The target is a DinB-like domain-containing protein from Capnocytophaga.

Target sequence: MDTLILKTQFEANFGLILKNLEGISAEESLIFPQNEANCVNWLLGHLIYSRNLVLKILGKNSVWNDEHFAFYGRYINAKDVTEKLIDFELLKSYFQQTYKPLMDGLEQFENQPKSNIVELSFLSLHEIYHCGQIGYARRLLGKEGMIK

Starting antibody Fv, numbered sequentially along each chain: VH: DVQLQESGPSLVKPSQTLSLTCSVTGDSITRDSWSWIRKFPGNRLEYMGYVRLLYGPIYNPSLKSRISITRDTSKNQYYLDLNSVTTEDTATYYCANRMSEYWGQGTLVTVSA VL: DIVLTQSPATLSVTPGNSVSLSCRASQSVDIALHWYQQKSHESPRLLIKFANERVSGIPSRFSGSGSGTDFTLSINSVETEDFGMYFCQQVLGKIHTFGGGTKLEIK

Structure prediction before any mutation:
Amino acid sequence: MDTLILKTQFEANFGLILKNLEGISAEESLIFPQNEANCVNWLLGHLIYSRNLVLKILGKNSVWNDEHFAFYGRYINAKDVTEKLIDFELLKSYFQQTYKPLMDGLEQFENQPKSNIVELSFLSLHEIYHCGQIGYARRLLGKEGMIK
Amino acid sequence: DVQLQESGPSLVKPSQTLSLTCSVTGDSITRDSWSWIRKFPGNRLEYMGYVRLLYGPIYNPSLKSRISITRDTSKNQYYLDLNSVTTEDTATYYCANRMSEYWGQGTLVTVSA
Amino acid sequence: DIVLTQSPATLSVTPGNSVSLSCRASQSVDIALHWYQQKSHESPRLLIKFANERVSGIPSRFSGSGSGTDFTLSINSVETEDFGMYFCQQVLGKIHTFGGGTKLEIK
């Protein structure tokens, strides 16, 4: 039961995030909606960072070198790292690479400590929170909302 | 689909400025960053730099102060200016998007007295 | 600069045989490596992006593998149309760099 619920949540989040990214160009992903709000580029990188935390809990490797991409991590203001932000197509490639190991790890996720289940549930909610931020940023770029 | 085509002179004298145009069709140049790449005799490829929409261009340090990459969104074109050329700048010049997914046909530019 | 070293410089092969081309980076580029084919009088053609993602329209006999510093382009059952130059490119940094190339020629 817990495995099915978590798989459903992470799979739905993956699809919703991709849907909110549709039609956003590499140049548009670097536009900051307001001076202090994060751009789509950073938000996607941060989602990959969060999925790497999920992969770690599941006993899987990160899809990137964590030290190289620490500027997508917690407590980072994207405006302070704009010159470090990497190509948007590369980010989308990393994001897609999270899917299979994450789903495989959840399939094998039995008899885990309660703390892992709680943490994965929170990371699923954290993921949809940032998906919502991308959806809002999308509207500020003048694009139509993808989730109606 | 996206197509790129280089245009400009095939012969440039030393000390002059090499100026090339890339015409892009099939998409707006505002949706990507756009680069120039050259291939020297002997098959060595060099990424020269690219122009961005929101920020200044990024240039290969080996070409710093000699290179300028600019764009004109109304014409859907972008440009290379390489100053003070020498015979060592003889190469085939390609335009391409930043991630080198789409390439132009290439244009040979010879720098000769 | 991230230096890419391709080996061998020239690879002679009889059509029908399989080959592997090597690209080694001076520092990690994670998965940010592209492979190109360039035939005489043509522009480079992207074969593989991000280490292992075959581009649409590229024959399945082409495949890429590796991450970090060591990368391989594999061509299973080489066809006569495959002869030419092969380049790797790192796309992690702002200024991309290319390997020196491998010439694939008929044995």

All structures and binding outcomes here are computed predictions, unsupported by any measurement of affinity.

The first variant changes VH Arg31 to Lys, VH Tyr55 to His and VH Arg98 to Tyr. In the starting design, which serves as the baseline, Arg31 (CDR-H1) rests against target Ser25 near the like-charged Lys143, Tyr55 (CDR-H2) lies on target Leu30, and Arg98 (CDR-H3) forms a salt bridge with target Asp87. The variant ranks lower and is set aside. It cannot be placed reliably on the target, and the loss cannot be assigned to any one replacement.

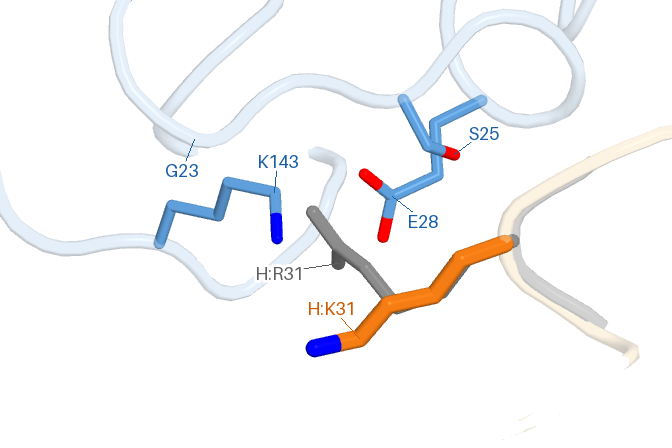
VH Arg31 to Lys, overlaid on the baseline pose near target Ser25, Glu28 and Lys143, with the old side chain gray, the new one orange and target residues blue. Dashes in these pictures mark polar contacts in a single prediction; the description keeps to bonds found in a majority of the models.

The second variant changes only VH Tyr55 to Arg, replacing the ring that lies on target Leu30. It is predicted to bind far more tightly and becomes the baseline. Arg55 packs against target Thr82 and Glu83 and forms a salt bridge with the latter. A long, flexible side chain ending in a positively charged hydrogen-bond donor probably suits this polar, acidic patch better than an aromatic ring does.

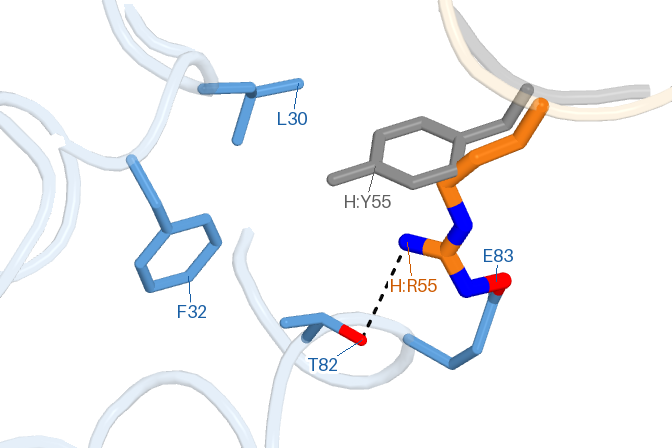
VH Tyr55 to Arg, with target Leu30, Thr82 and Glu83.

Next, VH Arg52 to Gly removes a CDR-H2 side chain that also pairs with target Glu83. This is predicted to be strongly deleterious and is not kept. Gly52 only grazes target Glu27. VH Arg55 trades its packing on target Thr82 and Glu83 for Leu30, and VH Leu53 stops packing on target Glu27, although VH Leu54 gains a backbone hydrogen bond there. With the rest of this loop unchanged, Arg52 may help position its neighbors as well as supply charge.

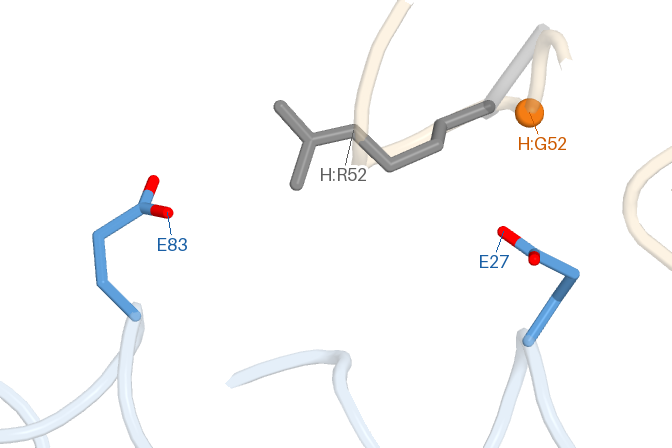
VH Arg52 to Gly, with target Glu27 and Glu83.

VH Arg55 to Ser is then combined with VL Glu53 to His. Arg55 engages target Thr82 and Glu83, while Glu53 (CDR-L2) hydrogen-bonds to target Ser93. The pair ranks far lower, and the baseline stands. No dependable binding mode emerges. Serine has neither the reach nor the charge of arginine, a plausible cost, but the VL replacement may also contribute.

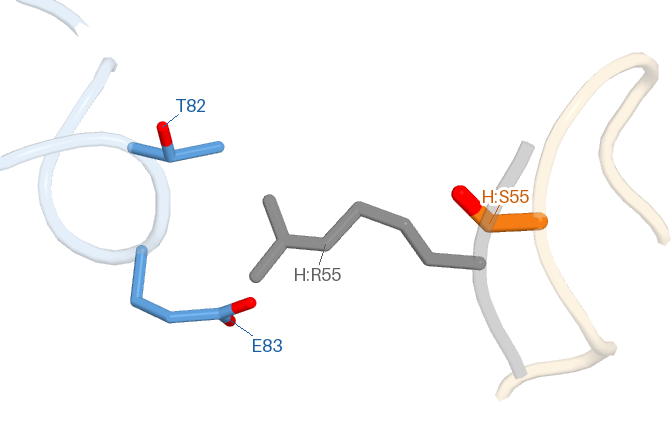
VH Arg55 to Ser, with target Thr82 and Glu83.

The fifth variant, VH Arg52 to Asn with VH Arg55 to His, replaces both arginines that form salt bridges with target Glu83. It is expected to be a much weaker binder and is dropped. Its position on the target is uncertain. Asparagine is neutral and histidine largely so, and both are shorter than arginine, which may leave the loop poorly matched to this acidic surface.

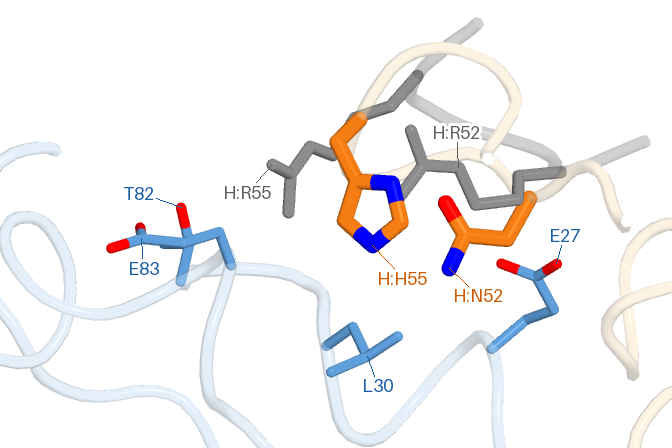
VH Arg52 to Asn and VH Arg55 to His, with target Glu27, Leu30, Thr82 and Glu83.

Another variant carries VH Arg31 to Thr, VH Asp32 to Gly and VH Arg55 to Leu. In the baseline, Arg31 hydrogen-bonds with target Gly23 and Ser25 and pairs with Glu28, Asp32 brushes target Ala26 and Glu27, and Arg55 meets target Thr82 and Glu83. Predicted binding is far weaker, so none is retained. The complex is too uncertain for contacts to be read. Removing two arginines that face glutamates is a likely cause, and glycine may loosen CDR-H1.

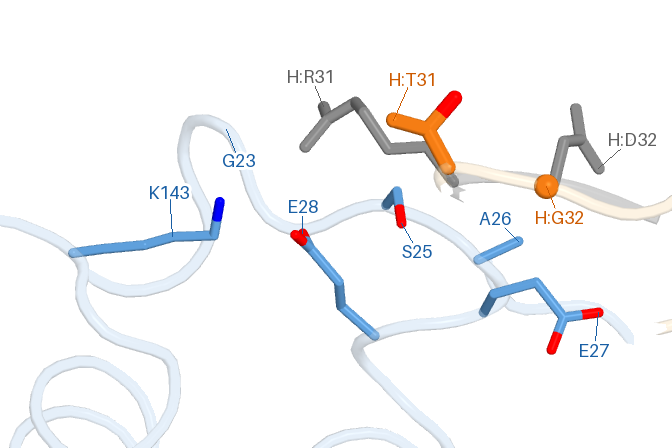
VH Arg31 to Thr and VH Asp32 to Gly, overlaid on the baseline pose near target Gly23, Ser25, Glu27 and Glu28.

VH Arg98 to His, made alone, alters the salt-bridge partner of target Asp87. The replacement is predicted to be neutral, and the baseline keeps arginine. His98 makes only marginal contact with Asp87, and VH Arg55 loses both its packing and its salt bridge with target Glu83. Neither ion pair therefore appears essential, perhaps because water competes effectively for surface charges.

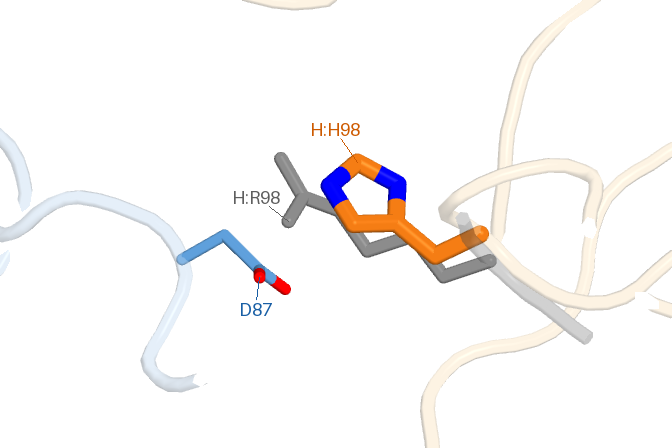
VH Arg98 to His, with target Asp87.

VH Glu101 to Asp shortens a CDR-H3 side chain that just reaches target Glu89. The rank is essentially unchanged, and the replacement is not adopted. Asp101 has no persistent contact with the target, consistent with a peripheral position that contributes little.

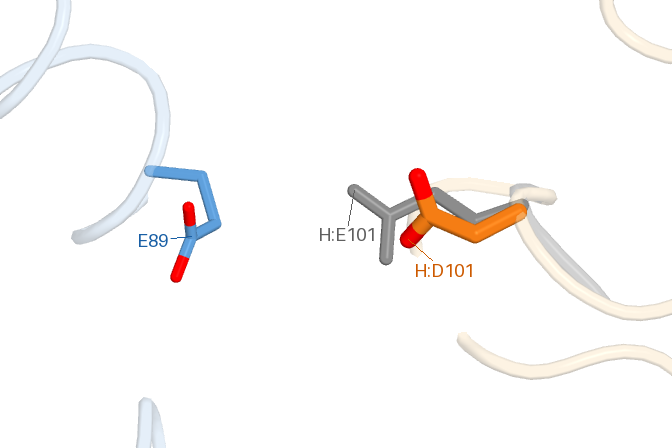
VH Glu101 to Asp, with target Glu89.

The ninth variant pairs VH Ser33 to Lys with VL Asp30 to Ala. Ser33 hydrogen-bonds to target Glu27, and Asp30 (CDR-L1) to target Tyr94. It ranks far below the baseline and is discarded. No well-defined complex is obtained. Lysine complements Glu27 in charge but may be too long for the space serine occupies, while the alanine side chain cannot accept a hydrogen bond from tyrosine. Either could be responsible.

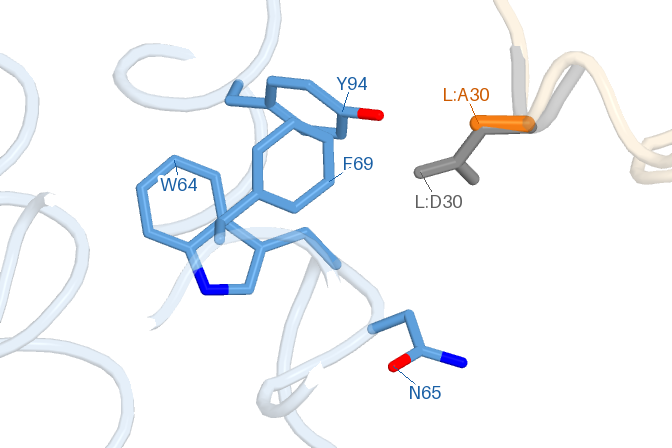
VL Asp30 to Ala, overlaid on the baseline pose near target Trp64, Phe69 and Tyr94.

VH Arg55 to Ile and VL Ile31 to Ser follow together. Arg55 contacts target Thr82 and Glu83, and Ile31 (CDR-L1) sits against the helical target residues Leu90 and Tyr94. The result is expected to be a far weaker binder, leaving the baseline in place. Its placement is unresolved. The variant puts a hydrocarbon opposite a polar patch and a small polar group opposite a hydrophobic one, and both mismatches may matter.

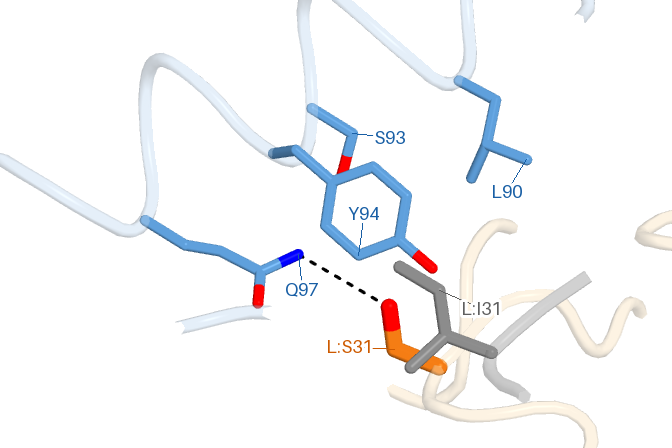
VL Ile31 to Ser, with target Leu90, Ser93, Tyr94 and Gln97.

The eleventh variant combines VH Ile58 to Val with VL Ile31 to Phe. Ile58 has no lasting target contact, whereas Ile31 packs on target Leu90 and Tyr94. It is predicted to bind more tightly, and both replacements enter the baseline. Phe31 lies along target Ser93, Tyr94 and Gln97, and neighboring VL Asp30 now packs on Tyr94 too. The gain comes even though VH Arg55 loses its packing and salt bridge at target Thr82 and Glu83, and VH Glu101 approaches the like-charged target Glu89. Broader coverage of the helix by the ring is the likeliest explanation, although Val58, still out of contact, could act indirectly.

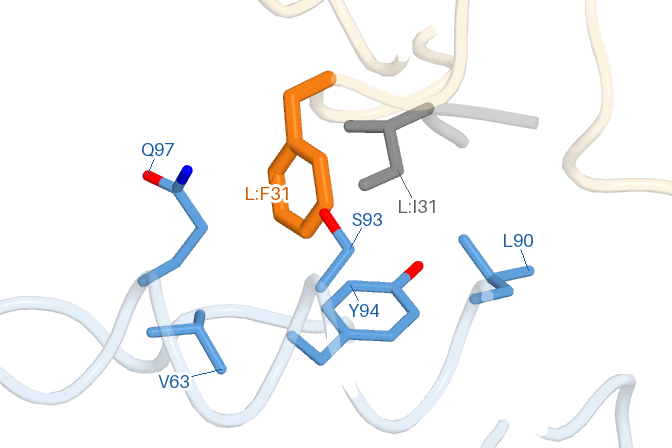
VL Ile31 to Phe, with target Leu90, Ser93, Tyr94 and Gln97.

Against this baseline, VH Leu53 to His is tested with VL Asp30 to Gly. Leu53 packs on target Glu27 and hydrogen-bonds to it through the backbone, while Asp30 both packs on and hydrogen-bonds to target Tyr94. The combination is predicted to be deleterious and is not carried forward. His53 preserves the Glu27 contacts, but Gly30 scarcely reaches Tyr94. VH Leu54 also leaves target Leu30, while VL Ala32 gains packing on target Leu90. The lost grip on Tyr94 is a plausible cause, though not an isolated one.

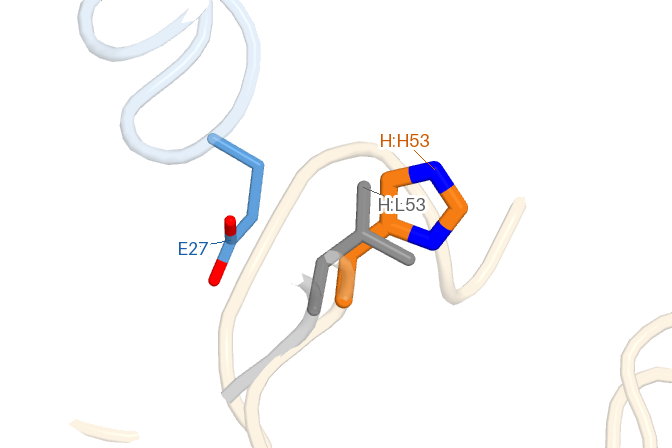
VH Leu53 to His, with target Glu27.

The next variant comprises VH Ser100 to Ala, VL Phe31 to Ile and VL Val91 to Ala. Ser100 makes no steady contact, Phe31 covers target Ser93, Tyr94 and Gln97, and Val91 (CDR-L3) lightly touches target Leu90. It ranks much lower, and the baseline is retained. Ile31 returns to target Leu90 and Tyr94, and neither new alanine engages the target. VL Asp30 loses its packing on Tyr94, and VH Arg31 a backbone hydrogen bond with target Glu27. The restored salt bridge from VH Arg55 to target Glu83 does not compensate. This supports a role for the ring, though the alanines may share the cost.

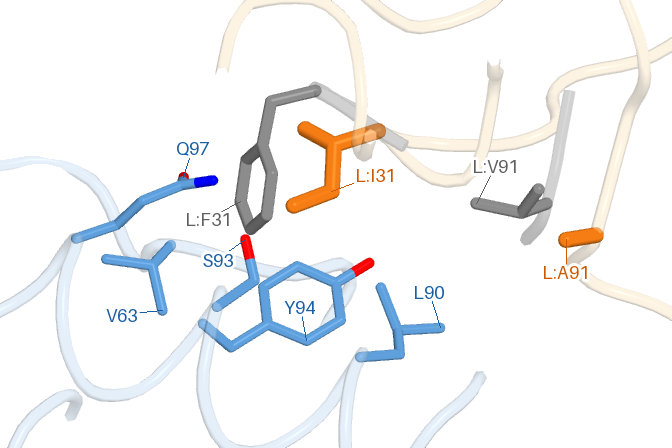
VL Phe31 to Ile and VL Val91 to Ala, with target Leu90, Ser93, Tyr94 and Gln97.

VH Glu101 to Val removes a negative charge lying near target Glu89. Predicted binding is about the same, so glutamate stays. Val101 forms no sustained contact, and the lack of benefit suggests that the repulsion is weak.

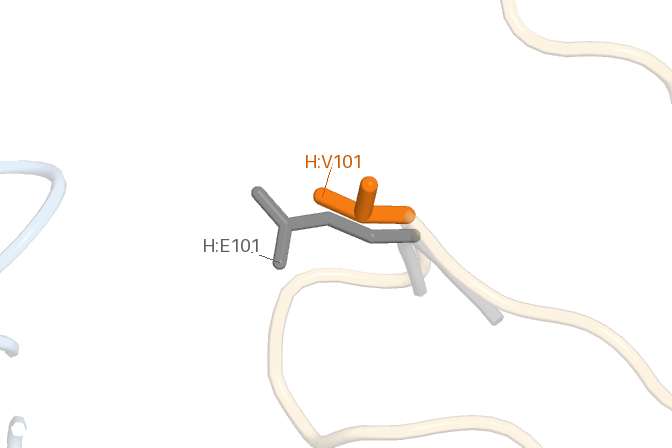
VH Glu101 to Val, with no target residue near enough to be drawn.

The fifteenth variant introduces VH Leu54 to Ala, VL Asp30 to Lys and VL Phe31 to Trp. Leu54 rests on target Leu30 and Ile31, while Asp30 and Phe31 meet the target helix around Tyr94. It is expected to be a much weaker binder and is rejected. No trustworthy arrangement of the complex is found. Lost hydrophobic packing, a reversed charge and an oversized ring are all possible causes that cannot be separated here.

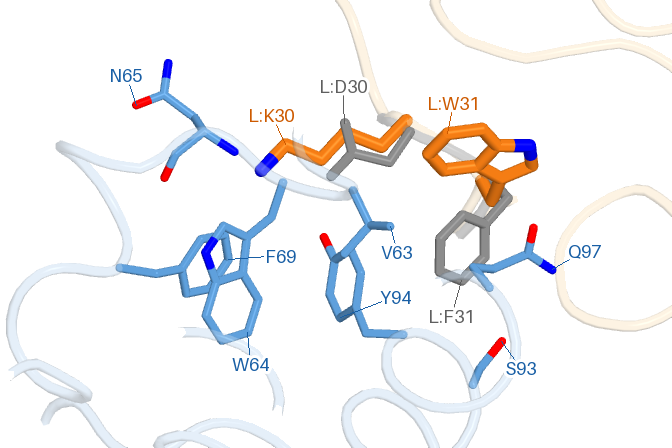
VL Asp30 to Lys and VL Phe31 to Trp, overlaid on the baseline pose near target Phe69, Ser93, Tyr94 and Gln97.

VH Ser33 to Leu is then paired with VH Arg55 to Thr. Ser33 hydrogen-bonds to target Glu27, and Arg55, in this baseline, to the backbone of target Thr82. The variant ranks lower and is not kept. Leu33 packs on Glu27 without a hydrogen bond, and Thr55 only skims Thr82 and Glu83. VH Arg31 loses backbone hydrogen bonds with target Ser25 and Glu27, and VL Lys94 its salt bridge with target Glu83. New packing of VH Met99 on target Glu89 apparently cannot offset these polar losses.

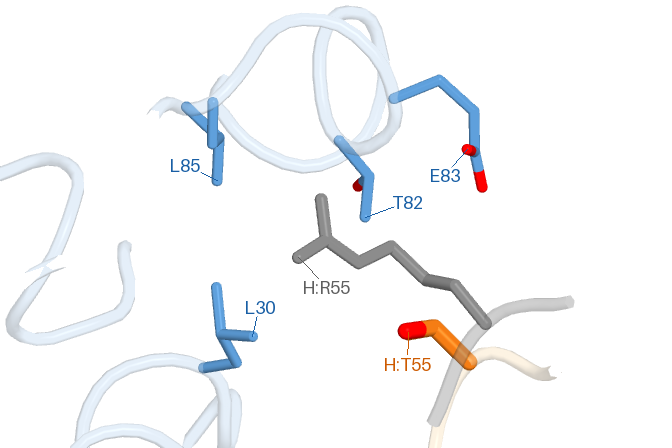
VH Arg55 to Thr, with target Leu30, Thr82, Glu83 and Leu85.

The seventeenth variant alters CDR-H2 through VH Arg52 to Gly, VH Leu54 to Val and VH Gly56 to Pro. Arg52 pairs with target Glu83, Leu54 packs on target Leu30 and Ile31, and Gly56 has no stable contact. The set is predicted to be beneficial and becomes the baseline. Gly52 hardly touches the target and Pro56 makes no steady contact, but Val54 packs on Leu30 and forms a backbone hydrogen bond to target Glu27. VH Arg55 gains packing on target Leu30 and Thr82 and a hydrogen bond to the Leu85 backbone, while VL Lys94 loses its salt bridge with target Glu83. Because Arg52 to Gly alone ranks far lower in an earlier baseline, its effect appears to depend on context. Proline and the β-branched valine may stiffen the loop in a shape that seats Arg55 well, but no single replacement can be credited.

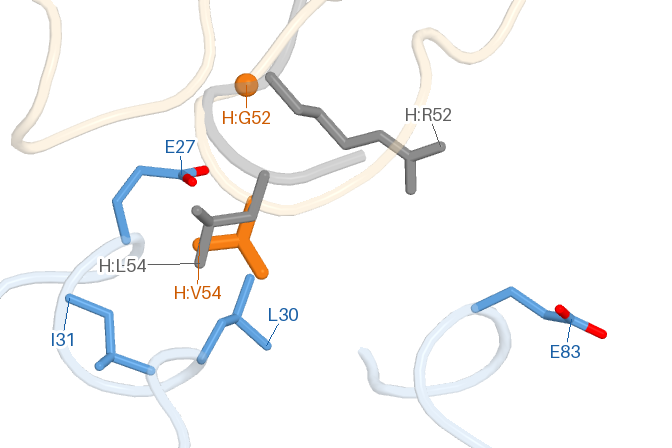
VH Arg52 to Gly and VH Leu54 to Val, with target Glu27, Leu30, Ile31 and Glu83.

This last variant is the best overall and is predicted to bind far more tightly than the starting design, with a confidently modelled interface. It carries VH Gly52, Val54, Arg55, Pro56 and Val58, together with VL Phe31.

Final sequence: VH: DVQLQESGPSLVKPSQTLSLTCSVTGDSITRDSWSWIRKFPGNRLEYMGYVGLVRPPVYNPSLKSRISITRDTSKNQYYLDLNSVTTEDTATYYCANRMSEYWGQGTLVTVSA VL: DIVLTQSPATLSVTPGNSVSLSCRASQSVDFALHWYQQKSHESPRLLIKFANERVSGIPSRFSGSGSGTDFTLSINSVETEDFGMYFCQQVLGKIHTFGGGTKLEIK

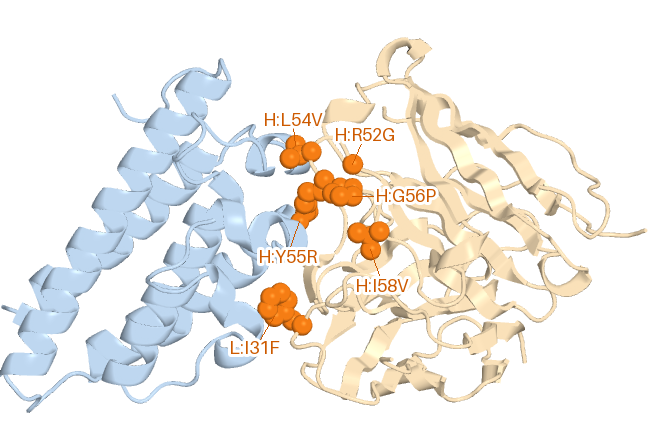
The final complex, with the target pale blue, the binder pale orange and side chains that differ from the start as orange spheres.

For this target, the predictions favor arginine at VH position 55, long enough to pack on target Leu30 and Thr82 while donating hydrogen bonds to the backbone of Thr82 and Leu85. Around target Ser25 to Leu30, they favor VH Arg31 opposite Glu28, a small hydrogen-bonding side chain such as VH Ser33 at Glu27, and hydrophobic VH residues 53 and 54 whose backbones also bond to Glu27. Along the target helix from Glu89 to Gln97, the preferred design places the aromatic VL Phe31 on Gln97 and VL Phe50 on Glu89, Leu90 and Ser93, with VL Asp30 as a hydrogen-bond acceptor for Tyr94. VH Arg98 and Met99 rest on target Asp87, and VL Lys94 bonds to the target Glu83 backbone.

The predictions disfavor shorter or uncharged side chains at VH position 55, bulky ones at VH position 33 and loss of VL Asp30, although most of this evidence comes from combined replacements. They also disfavor removing VH Arg52 without other changes to its loop. Salt bridges to target Glu83 and Asp87 are poor guides to rank on their own, and VH position 101 offers no predicted gain in the replacements tried.